# Nanobody design against a DUF3850 domain: CDR mutations at a mixed strand and loop site

The target is a DUF3850 domain-containing protein from Bacillota. Its binding site poses a mixed problem: greasy and aromatic side chains sit on strands among acidic and basic ones, and a polar loop lies alongside. A binder has to cover the greasy surface without burying charges that lack a partner. The binder here is a nanobody, which approaches the site with its three CDR loops. The structures and binding effects below all came from computation, and none was measured.

Target sequence: MKEHSLKLRQPYYADVESGKKTFEIRKADRNYEVGDVLILEEVECANDLSYRFTGRNLLRRIVYITDFMQRAGYVVLGLEPYCDDYNVGSESLTTVDEVTAYDPHVDKV

Starting nanobody sequence: DVQLVESGGGLVQPGGSLRLSCAASGDINYIPTMGWYRQAPGKQRELVATILSGGLRRYADSVKGRFTISRDNAKNTVYLQMNSLRPEDTAVYYCNARVWGYDDTLGDYWGQGTLVTVSS

Computed backbone of the complex, before any changes:
């Protein structure tokens, strides 16, 4: 299983976050495989010439890949929400004042 | 170019604690991922923990509940708090980071490693 960090512009990031957008169309400049994880890094585009990372991200698992009817070198990645059973640590995003970082709860699938 | 500098390794008794630090410097626009890997003699390098820029933490089963990863994004620094250390935690610990440079390239960087020895 590989992890792929990809930039995603704010309007589309919001659509993925809400669950409305369940796919990504990307240049196949890397070896995407079913089972791989996308780490979608939110970017704010101030204009067409520049962008800025906001620090927010989302995780999605690739469950389907097709290049049917795409321009050469592009793929459609079908996505599902990814909850790393190993890292149920969204609640472990605690303030600096909390020294307990990760909840040792049993992972769920 | 990016450099990762680790510190905090050493010799500790079973049940003891250590805190590792790793600071990234150089051509850094954004660091999506930082993490710790370890390699014991004669073993393959294995994941210990990772932390995303958004704060999501991921741990190997063997360290879950004993180790805590954290990062300070303003300092480009990742930490590993290691509690309840066991002899099997003995390894060279490597810092890893994925870094976007200002040239819009994503690089994968490794520290030189810091030795942690747990023995009675």
């Amino acid at each position: 299983m590989k992890e792929h960090s990809l930039k995603l512009r704010q309007p589309y990031y919001a659509d993925v976050e809400s669950g409305k957008k369940t796919f990504e169309i990307r240049k196949a400049d890397r070896n995407y495989e079913v089972g791989d994880v996308l780490i979608l890094e939110e970017v704010e585009c101030a204009n067409d010439l520049s962008y800025r990372f906001t620090g927010r991200n989302l995780l999605r698992r690739i469950v389907y890949i097709t290049d049917f009817m795409q321009r050469a070198g592009y793929v459609v990645l079908g996505l599902e929400p990814y909850c790393d059973d190993y890292n149920v640590g969204s609640e472990s995003l605690t303030t600096v004042d909390e020294v307990t970082a990760y909840d040792p709860h049993v992972d769920k699938v | 170019d990016v450099q990762l500098v680790e510190s905090g390794g050493g010799l500790v008794q079973p049940g003891g604690s250590l805190r590792l630090s790793c600071a990234a410097s150089g051509d850094i626009n954004y660091i999506p991922t930082m993490g710790w890997y370890r390699q014991a003699p004669g073993k393959q390098r294995e994941l210990v923990a990772t932390i995303l820029s958004g704060g999501l933490r991921r741990y190997a089963d063997s360290v879950k509940g004993r180790f805590t990863i954290s990062r300070d994004n303003a300092k480009n620094t990742v930490y590993l708090q290691m509690n309840s250390l066991r002899p099997e935690d003995t390894a060279v610990y490597y810092c890893n980071a994925r870094v976007w440079g200002y040239d819009d390239t994503l690089g994968d960087y490794w520290g030189q490693g810091t030795l942690v020895t747990v023995s009675s």

Residues are numbered sequentially along each chain. In the starting model, the nanobody's Tyr30 and Pro32 (CDR1) met target Glu41, and Leu52 (CDR2) covered target Ile39 and Leu59. Arg58 (CDR2) paired with target Glu3, while Trp100 and Asp104 (CDR3) both reached target Lys7. This was the first baseline.

## 1. Gly54 to Leu

The mutation was in CDR2. The short version for Gly54 to Leu: likely no change, so the baseline stayed as it was. Gly54 had made only weak contact with target Gly55 and Asn57, whereas Leu54 lay against target Gly55 and Arg56. The pose also shifted, and the binder's Arg58 exchanged target Asp84 for Tyr86. The larger side chain did gain surface contact, but the model gave it no net benefit, and the contacts do not show why.

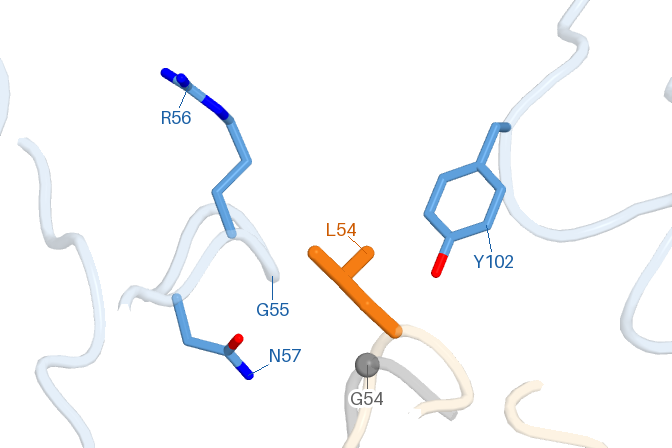
Close-up of Gly54 to Leu, with the old side chain in gray, the new one in orange and target residues Gly55, Arg56, Asn57 and Tyr102 in blue. The close-ups each come from a single predicted structure, whose polar contacts are dashed; the text counts only contacts that most of the models share.

## 2. Arg57 to Tyr

This mutation was also in CDR2. For the binder in complex with the target, Arg57 to Tyr was predicted to be an affinity-enhancing change, and the design became the new baseline. Arg57 had only brushed target Ser92 and Leu93. After a shift in pose, Tyr57 packed against target Asn87, Val88 and Gly89. Its side chain hydrogen-bonded to the backbone of Gly89, and its own backbone bonded to that of Asn87. A likely reason is that a broad aromatic ring covered this loop better than a charged chain with no partner.

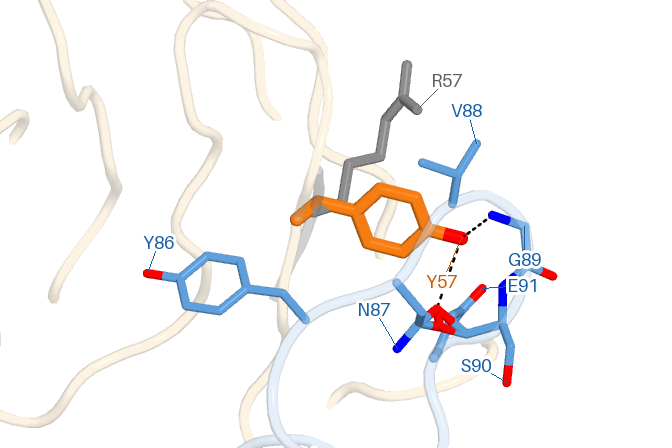
Close-up of Arg57 to Tyr, with the old binder laid onto the new pose, beside target residues Tyr86 to Glu91.

## 3. Ser53 to Met

Ser53, in CDR2, was replaced by methionine. The variant's predicted grip on the target was tighter than before, and it became the baseline. Ser53 had sat loosely near target Glu41, Gly55 and Asn57. Met53 packed on Gly55, and its backbone hydrogen-bonded to Asn57. The longer, greasier side chain probably covered surface that serine was too short to reach, although the pose shifted as well.

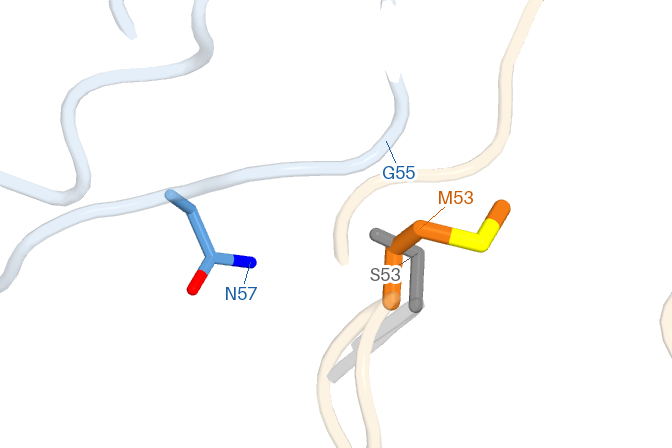
Close-up of Ser53 to Met, with the old binder laid onto the new pose, beside target residues Gly55 and Asn57.

## 4. Gly54 to Phe with Trp100 to Thr

This design paired a CDR2 mutation with one in CDR3. Scored against the baseline, its predicted binding was judged far worse, and the baseline was kept. Gly54 had little contact with the target, but Trp100 lay across target Ser5, Leu6, Lys7, Glu41 and Phe53. Neither new side chain could be placed with confidence, so its contacts cannot be read. Threonine is much too small to cover what tryptophan did, which may have contributed, but the two mutations were not separated.

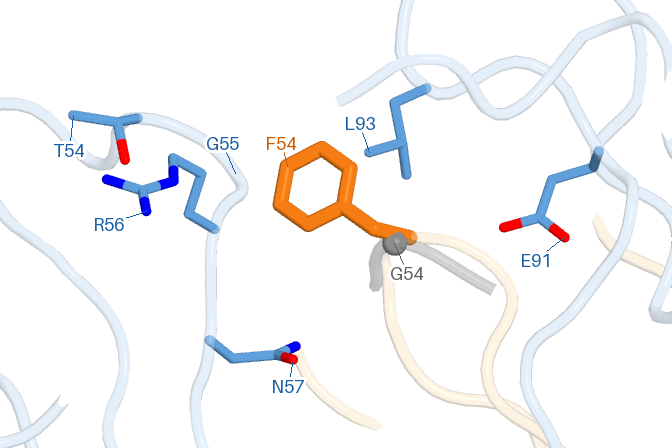
Close-up of Gly54 to Phe, with the variant laid onto the earlier design's pose, beside target residues Thr54 to Asn57, Glu91 and Leu93.

## 5. Arg58 to Glu

The mutation reversed a charge in CDR2. With Glu58 in place, the binder was predicted to underperform the baseline, which was retained. Arg58 had formed a salt bridge with target Glu3, packed on Asp85 and Tyr86, and hydrogen-bonded to Tyr86. Glu58 kept only the packing on Tyr86, and the binder's Leu106 lost its contact with target Ser5. The likely cause is charge: an acidic side chain cannot pair with Glu3 and would tend to be repelled by it.

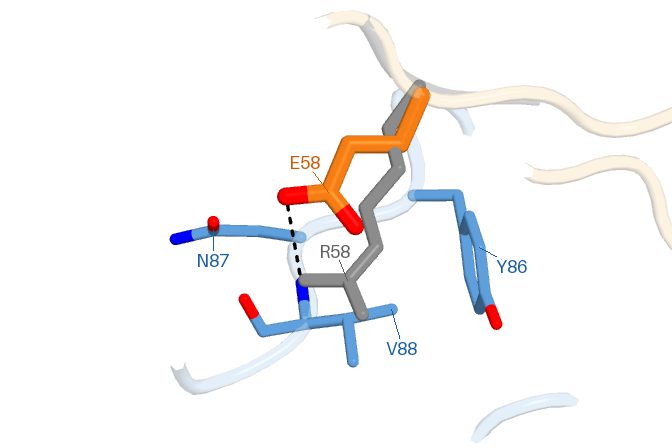
Close-up of Arg58 to Glu, with the old binder laid onto the new pose, beside target residues Tyr86, Asn87 and Val88.

## 6. Leu52 to Ile

This was a conservative swap in CDR2. Status of Leu52 to Ile: predicted affinity retained from the baseline, which did not change. Leu52 had packed on target Ile39, Leu59 and Tyr86; Ile52 kept the first two and lost Tyr86. Both side chains are greasy and similar in size, which probably explains why so little changed.

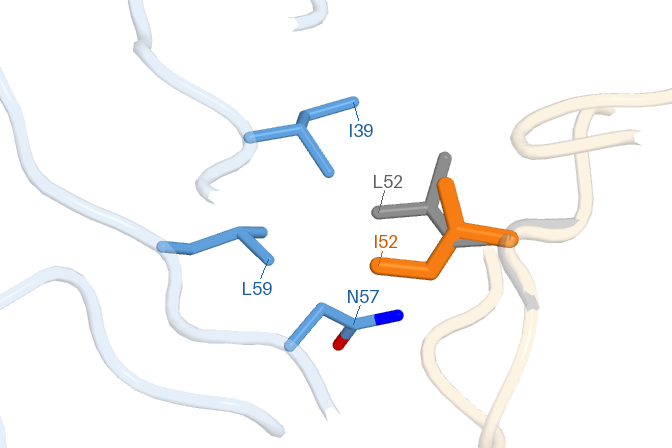
Close-up of Leu52 to Ile, with the old binder laid onto the new pose, beside target residues Ile39, Asn57 and Leu59.

## 7. Tyr57 to Arg

This mutation put the starting residue back at position 57 of CDR2. The short version for Tyr57 to Arg: likely worse binding, and the baseline stood. Tyr57 had packed on target Asn87, Gly89 and Tyr102, with a backbone-to-backbone hydrogen bond to Asn87. Arg57 lost all of this and came only loosely near target Asp84, in a different overall pose. The charged chain apparently found no firm partner to make up for the lost packing.

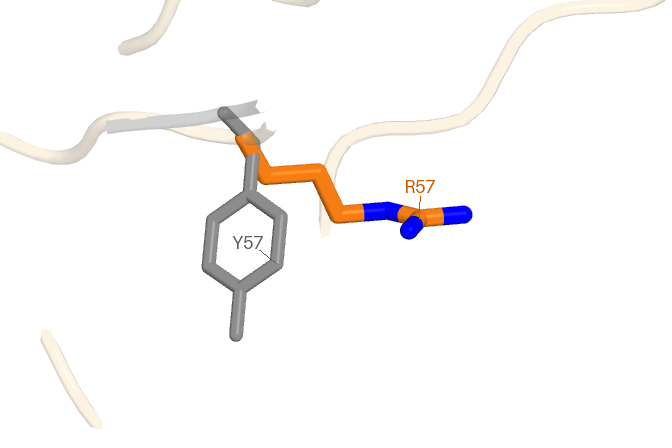
Close-up of Tyr57 to Arg, with the old binder laid onto the new pose and no target residue close enough to be drawn.

## 8. Met53 to Leu with Arg98 to Tyr

One mutation was in CDR2 and the other in CDR3. For the binder in complex with the target, the pair was predicted to be a strongly affinity-reducing change, and it was not carried forward. Leu53 kept the backbone hydrogen bond to target Asn57 but lost the packing on Gly55. Arg98 had formed a salt bridge with target Glu3 and a hydrogen bond to Ser5, while Tyr98 only grazed Glu3. The binder's Trp100 also lost its packing on Ser5. Contacts weakened at both sites, so the drop cannot be assigned to either mutation.

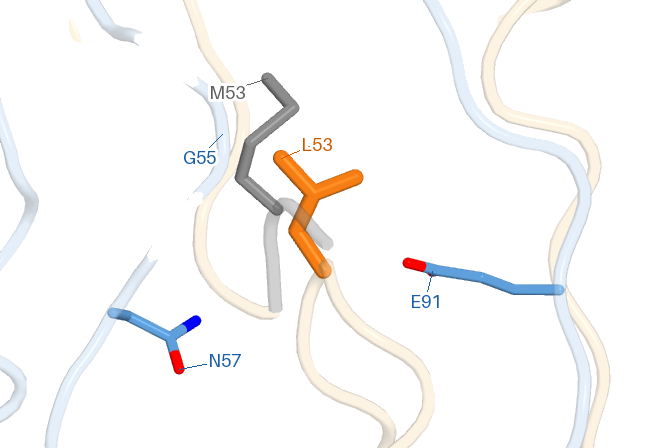
Close-up of Met53 to Leu, beside target residues Gly55, Asn57 and Glu91.

## 9. Arg98 to His

Here position 98 of CDR3 was changed alone. The His98 variant's predicted grip on the target was no tighter or looser than before, and the baseline remained. The salt bridge and packing with target Glu3 disappeared, leaving His98 with slight contact to Ser5. The binder's Leu56 also lost its packing on target Leu59. Arg98 therefore seems to have added little overall, perhaps because the binder's Arg58 also pairs with Glu3.

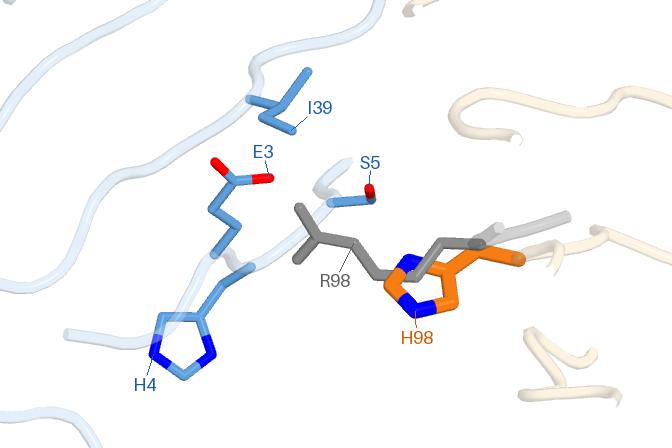
Close-up of Arg98 to His, beside target residues Glu3, His4, Ser5 and Ile39.

## 10. Thr50 to Ala

This mutation trimmed a small polar side chain in CDR2. Scored against the baseline, its predicted binding was judged equivalent, and the baseline was unchanged. Thr50 had hydrogen-bonded to target Tyr86, and Ala50 made no lasting contact. That single hydrogen bond was apparently worth little here.

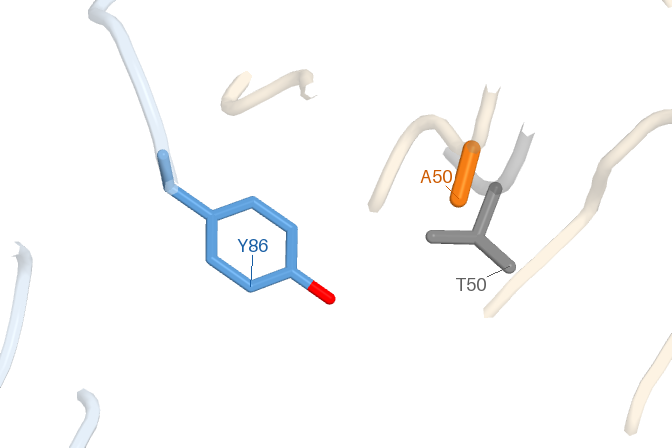
Close-up of Thr50 to Ala, beside target residue Tyr86.

## 11. Tyr57 to Asn with Trp100 to Ile

This design combined mutations in CDR2 and CDR3. With both in place, the binder was predicted to underperform the baseline by a wide margin, and the baseline was kept. Asn57 gave up tyrosine's contacts with target Asn87, Gly89 and Tyr102 for a faint touch on Asp85 and Tyr86. Ile100 kept only Phe53 of the five target residues that Trp100 had covered. Elsewhere, the binder's Pro32, Arg98 and Leu106 each lost a contact. Both replacements are smaller than the residues they replaced, which fits the loss of coverage, but their shares are unknown.

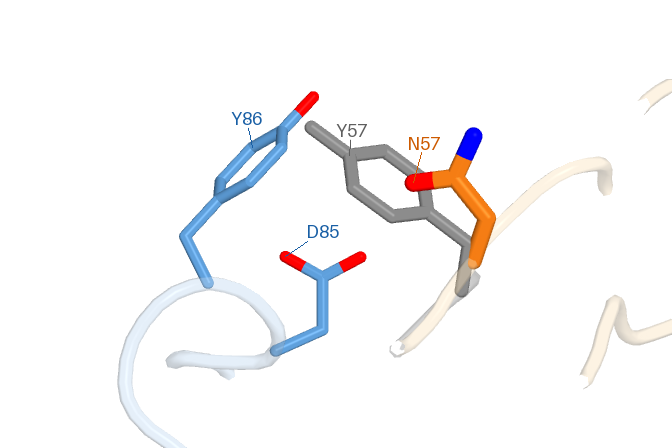
Close-up of Tyr57 to Asn, with the old binder laid onto the new pose, beside target residues Asp85 and Tyr86.

## 12. Asp104 to Leu

The mutation removed an acidic side chain from CDR3. Status of Asp104 to Leu: predicted affinity diminished versus the baseline, which stayed in place. Asp104 had formed a salt bridge with target Lys7 and a hydrogen bond to Tyr51. Leu104 kept only the packing on Tyr51, and the binder's Arg98 lost its salt bridge with Glu3. Leucine has no charge to offer Lys7, which is the likeliest reason.

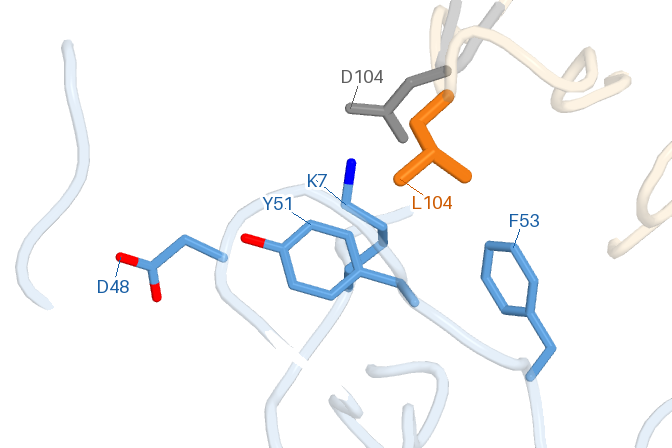
Close-up of Asp104 to Leu, beside target residues Lys7, Asp48, Tyr51 and Phe53.

## 13. Pro32 to Lys

This mutation was in CDR1. The short version for Pro32 to Lys: likely much worse binding, with the baseline retained. Pro32 had packed on target Ser5 and Glu41. Lys32 could not be placed reliably, so no new contacts can be described. A lysine near Glu41 might have been expected to form a charge pair, and the model does not show why the prediction fell so far.

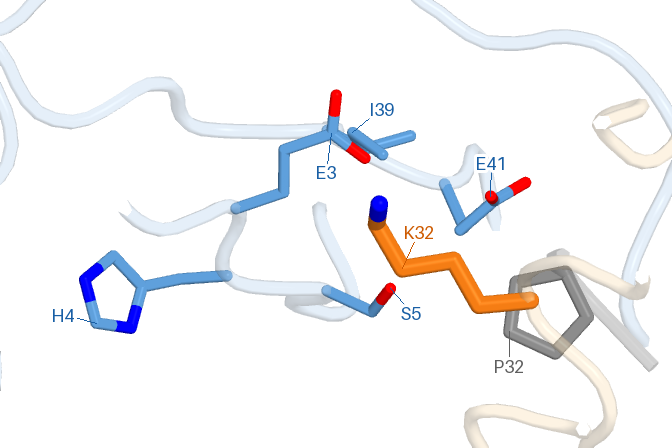
Close-up of Pro32 to Lys, with the variant laid onto the earlier design's pose, beside target residues Glu3, His4, Ser5, Ile39 and Glu41.

## 14. Tyr30 to His with Arg98 to Tyr

The mutations were in CDR1 and CDR3. For the binder in complex with the target, the pair was predicted to be a markedly affinity-reducing change, and the baseline did not move. His30 kept the hydrogen bond to target Glu41 and the packing on Phe53, but lost the packing on Glu41 and Gly55. Tyr98 again did little more than graze Glu3. Trp100 gained a hydrogen bond to Ser5 but lost its packing on Ser5 and Leu6, and Leu52 came away from Ile39. The smaller ring of histidine may have covered less, but the effects of the two mutations cannot be separated.

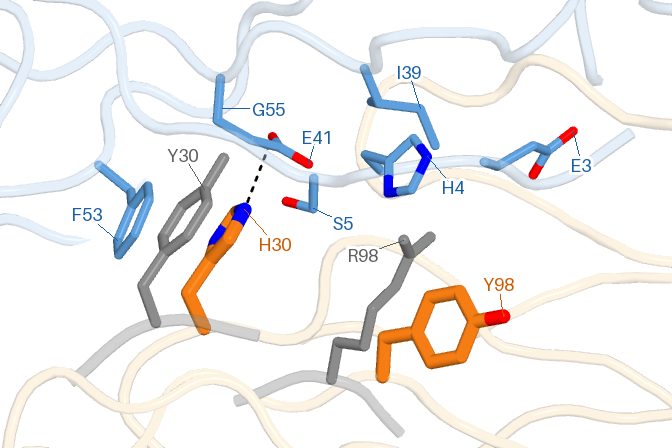
Close-up of Tyr30 to His and Arg98 to Tyr, beside target residues Glu3, His4, Ser5, Ile39, Glu41, Phe53 and Gly55.

## 15. Tyr57 to Leu with Arg98 to Ile

This design put greasy side chains at one CDR2 and one CDR3 position. The variant's predicted grip on the target was tighter than before, and it became the baseline. Leu57 kept the backbone hydrogen bond to target Asn87 and the packing on Gly89, but gave up the packing on Asn87 and Tyr102. Ile98 made no lasting contact, where Arg98 had engaged Glu3 and Ser5. With fewer direct contacts listed at both positions, the contacts do not explain the gain, and it belongs to the pair.

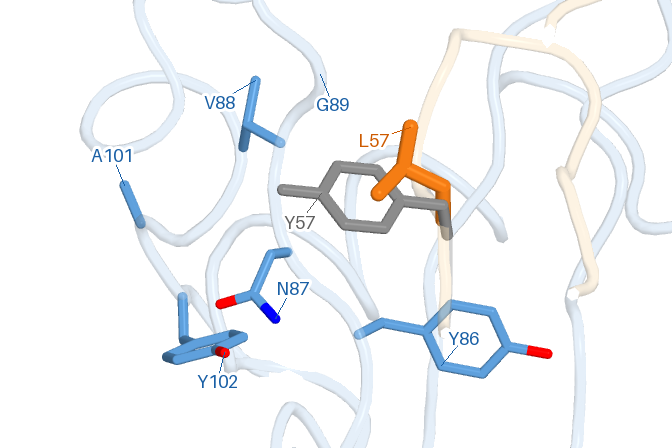
Close-up of Tyr57 to Leu, beside target residues Tyr86 to Gly89, Ala101 and Tyr102.

## 16. Met53 to Ser

This mutation returned position 53 of CDR2 to its starting residue. Scored against the baseline, its predicted binding was judged far worse, and the baseline was kept. Met53's packing on target Gly55 and its backbone hydrogen bond to Asn57 both vanished. Nearby, the binder's Leu52 lost Ile39 and Leu56 lost Leu59. Serine is probably too small and polar to hold this greasy patch.

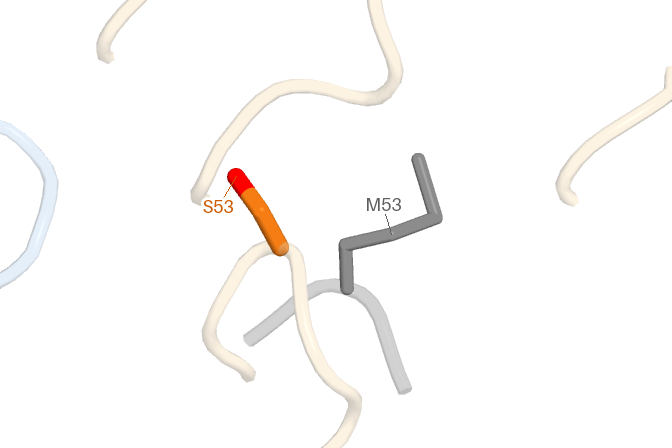
Close-up of Met53 to Ser, with the old binder laid onto the new pose and no target residue close enough to be drawn.

## Final design

The overall best was the design from section 15, which carried Met53, Leu57 and Ile98. It was predicted to bind far better than the starting nanobody, though its modelled interface is only moderately confident.

Final nanobody sequence: DVQLVESGGGLVQPGGSLRLSCAASGDINYIPTMGWYRQAPGKQRELVATILMGGLLRYADSVKGRFTISRDNAKNTVYLQMNSLRPEDTAVYYCNAIVWGYDDTLGDYWGQGTLVTVSS

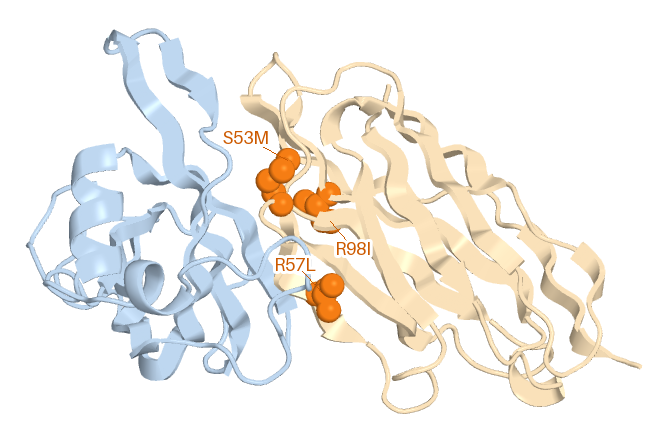
The whole final complex, with the target in pale blue, the binder in pale orange and the side chains that differ from the start as orange spheres.

## What this target wants from a binder

The predictions favor a greasy CDR2 flanked by well-placed charges. Position 53 wants a long, greasy side chain: methionine was favored over serine in both directions, while leucine was tried only alongside Tyr98. Position 57 favors a large uncharged side chain against the 87 to 89 loop. Tyrosine was favored over arginine, and leucine did well together with Ile98. Position 52 accepted either leucine or isoleucine against target Ile39 and Leu59.

Charge matters where a partner is waiting. Position 58 should stay basic, facing target Glu3 and Asp85, and position 104 should stay acidic, facing target Lys7. Position 32 favors proline over lysine.

Some lessons are less certain. Both designs that lost Trp100 were predicted to be far worse, which suggests keeping a large aromatic there, but each carried a second mutation. The same caution applies to Tyr30, and to tyrosine at position 98, where histidine was neutral and isoleucine was part of a favored pair. Positions 50 and 54 look like poor places to seek gains: Ala50 and Leu54 changed little, and Phe54 was tested only with the loss of Trp100. Above all, the predictions advise against reversing a paired charge or shrinking the side chain at position 53.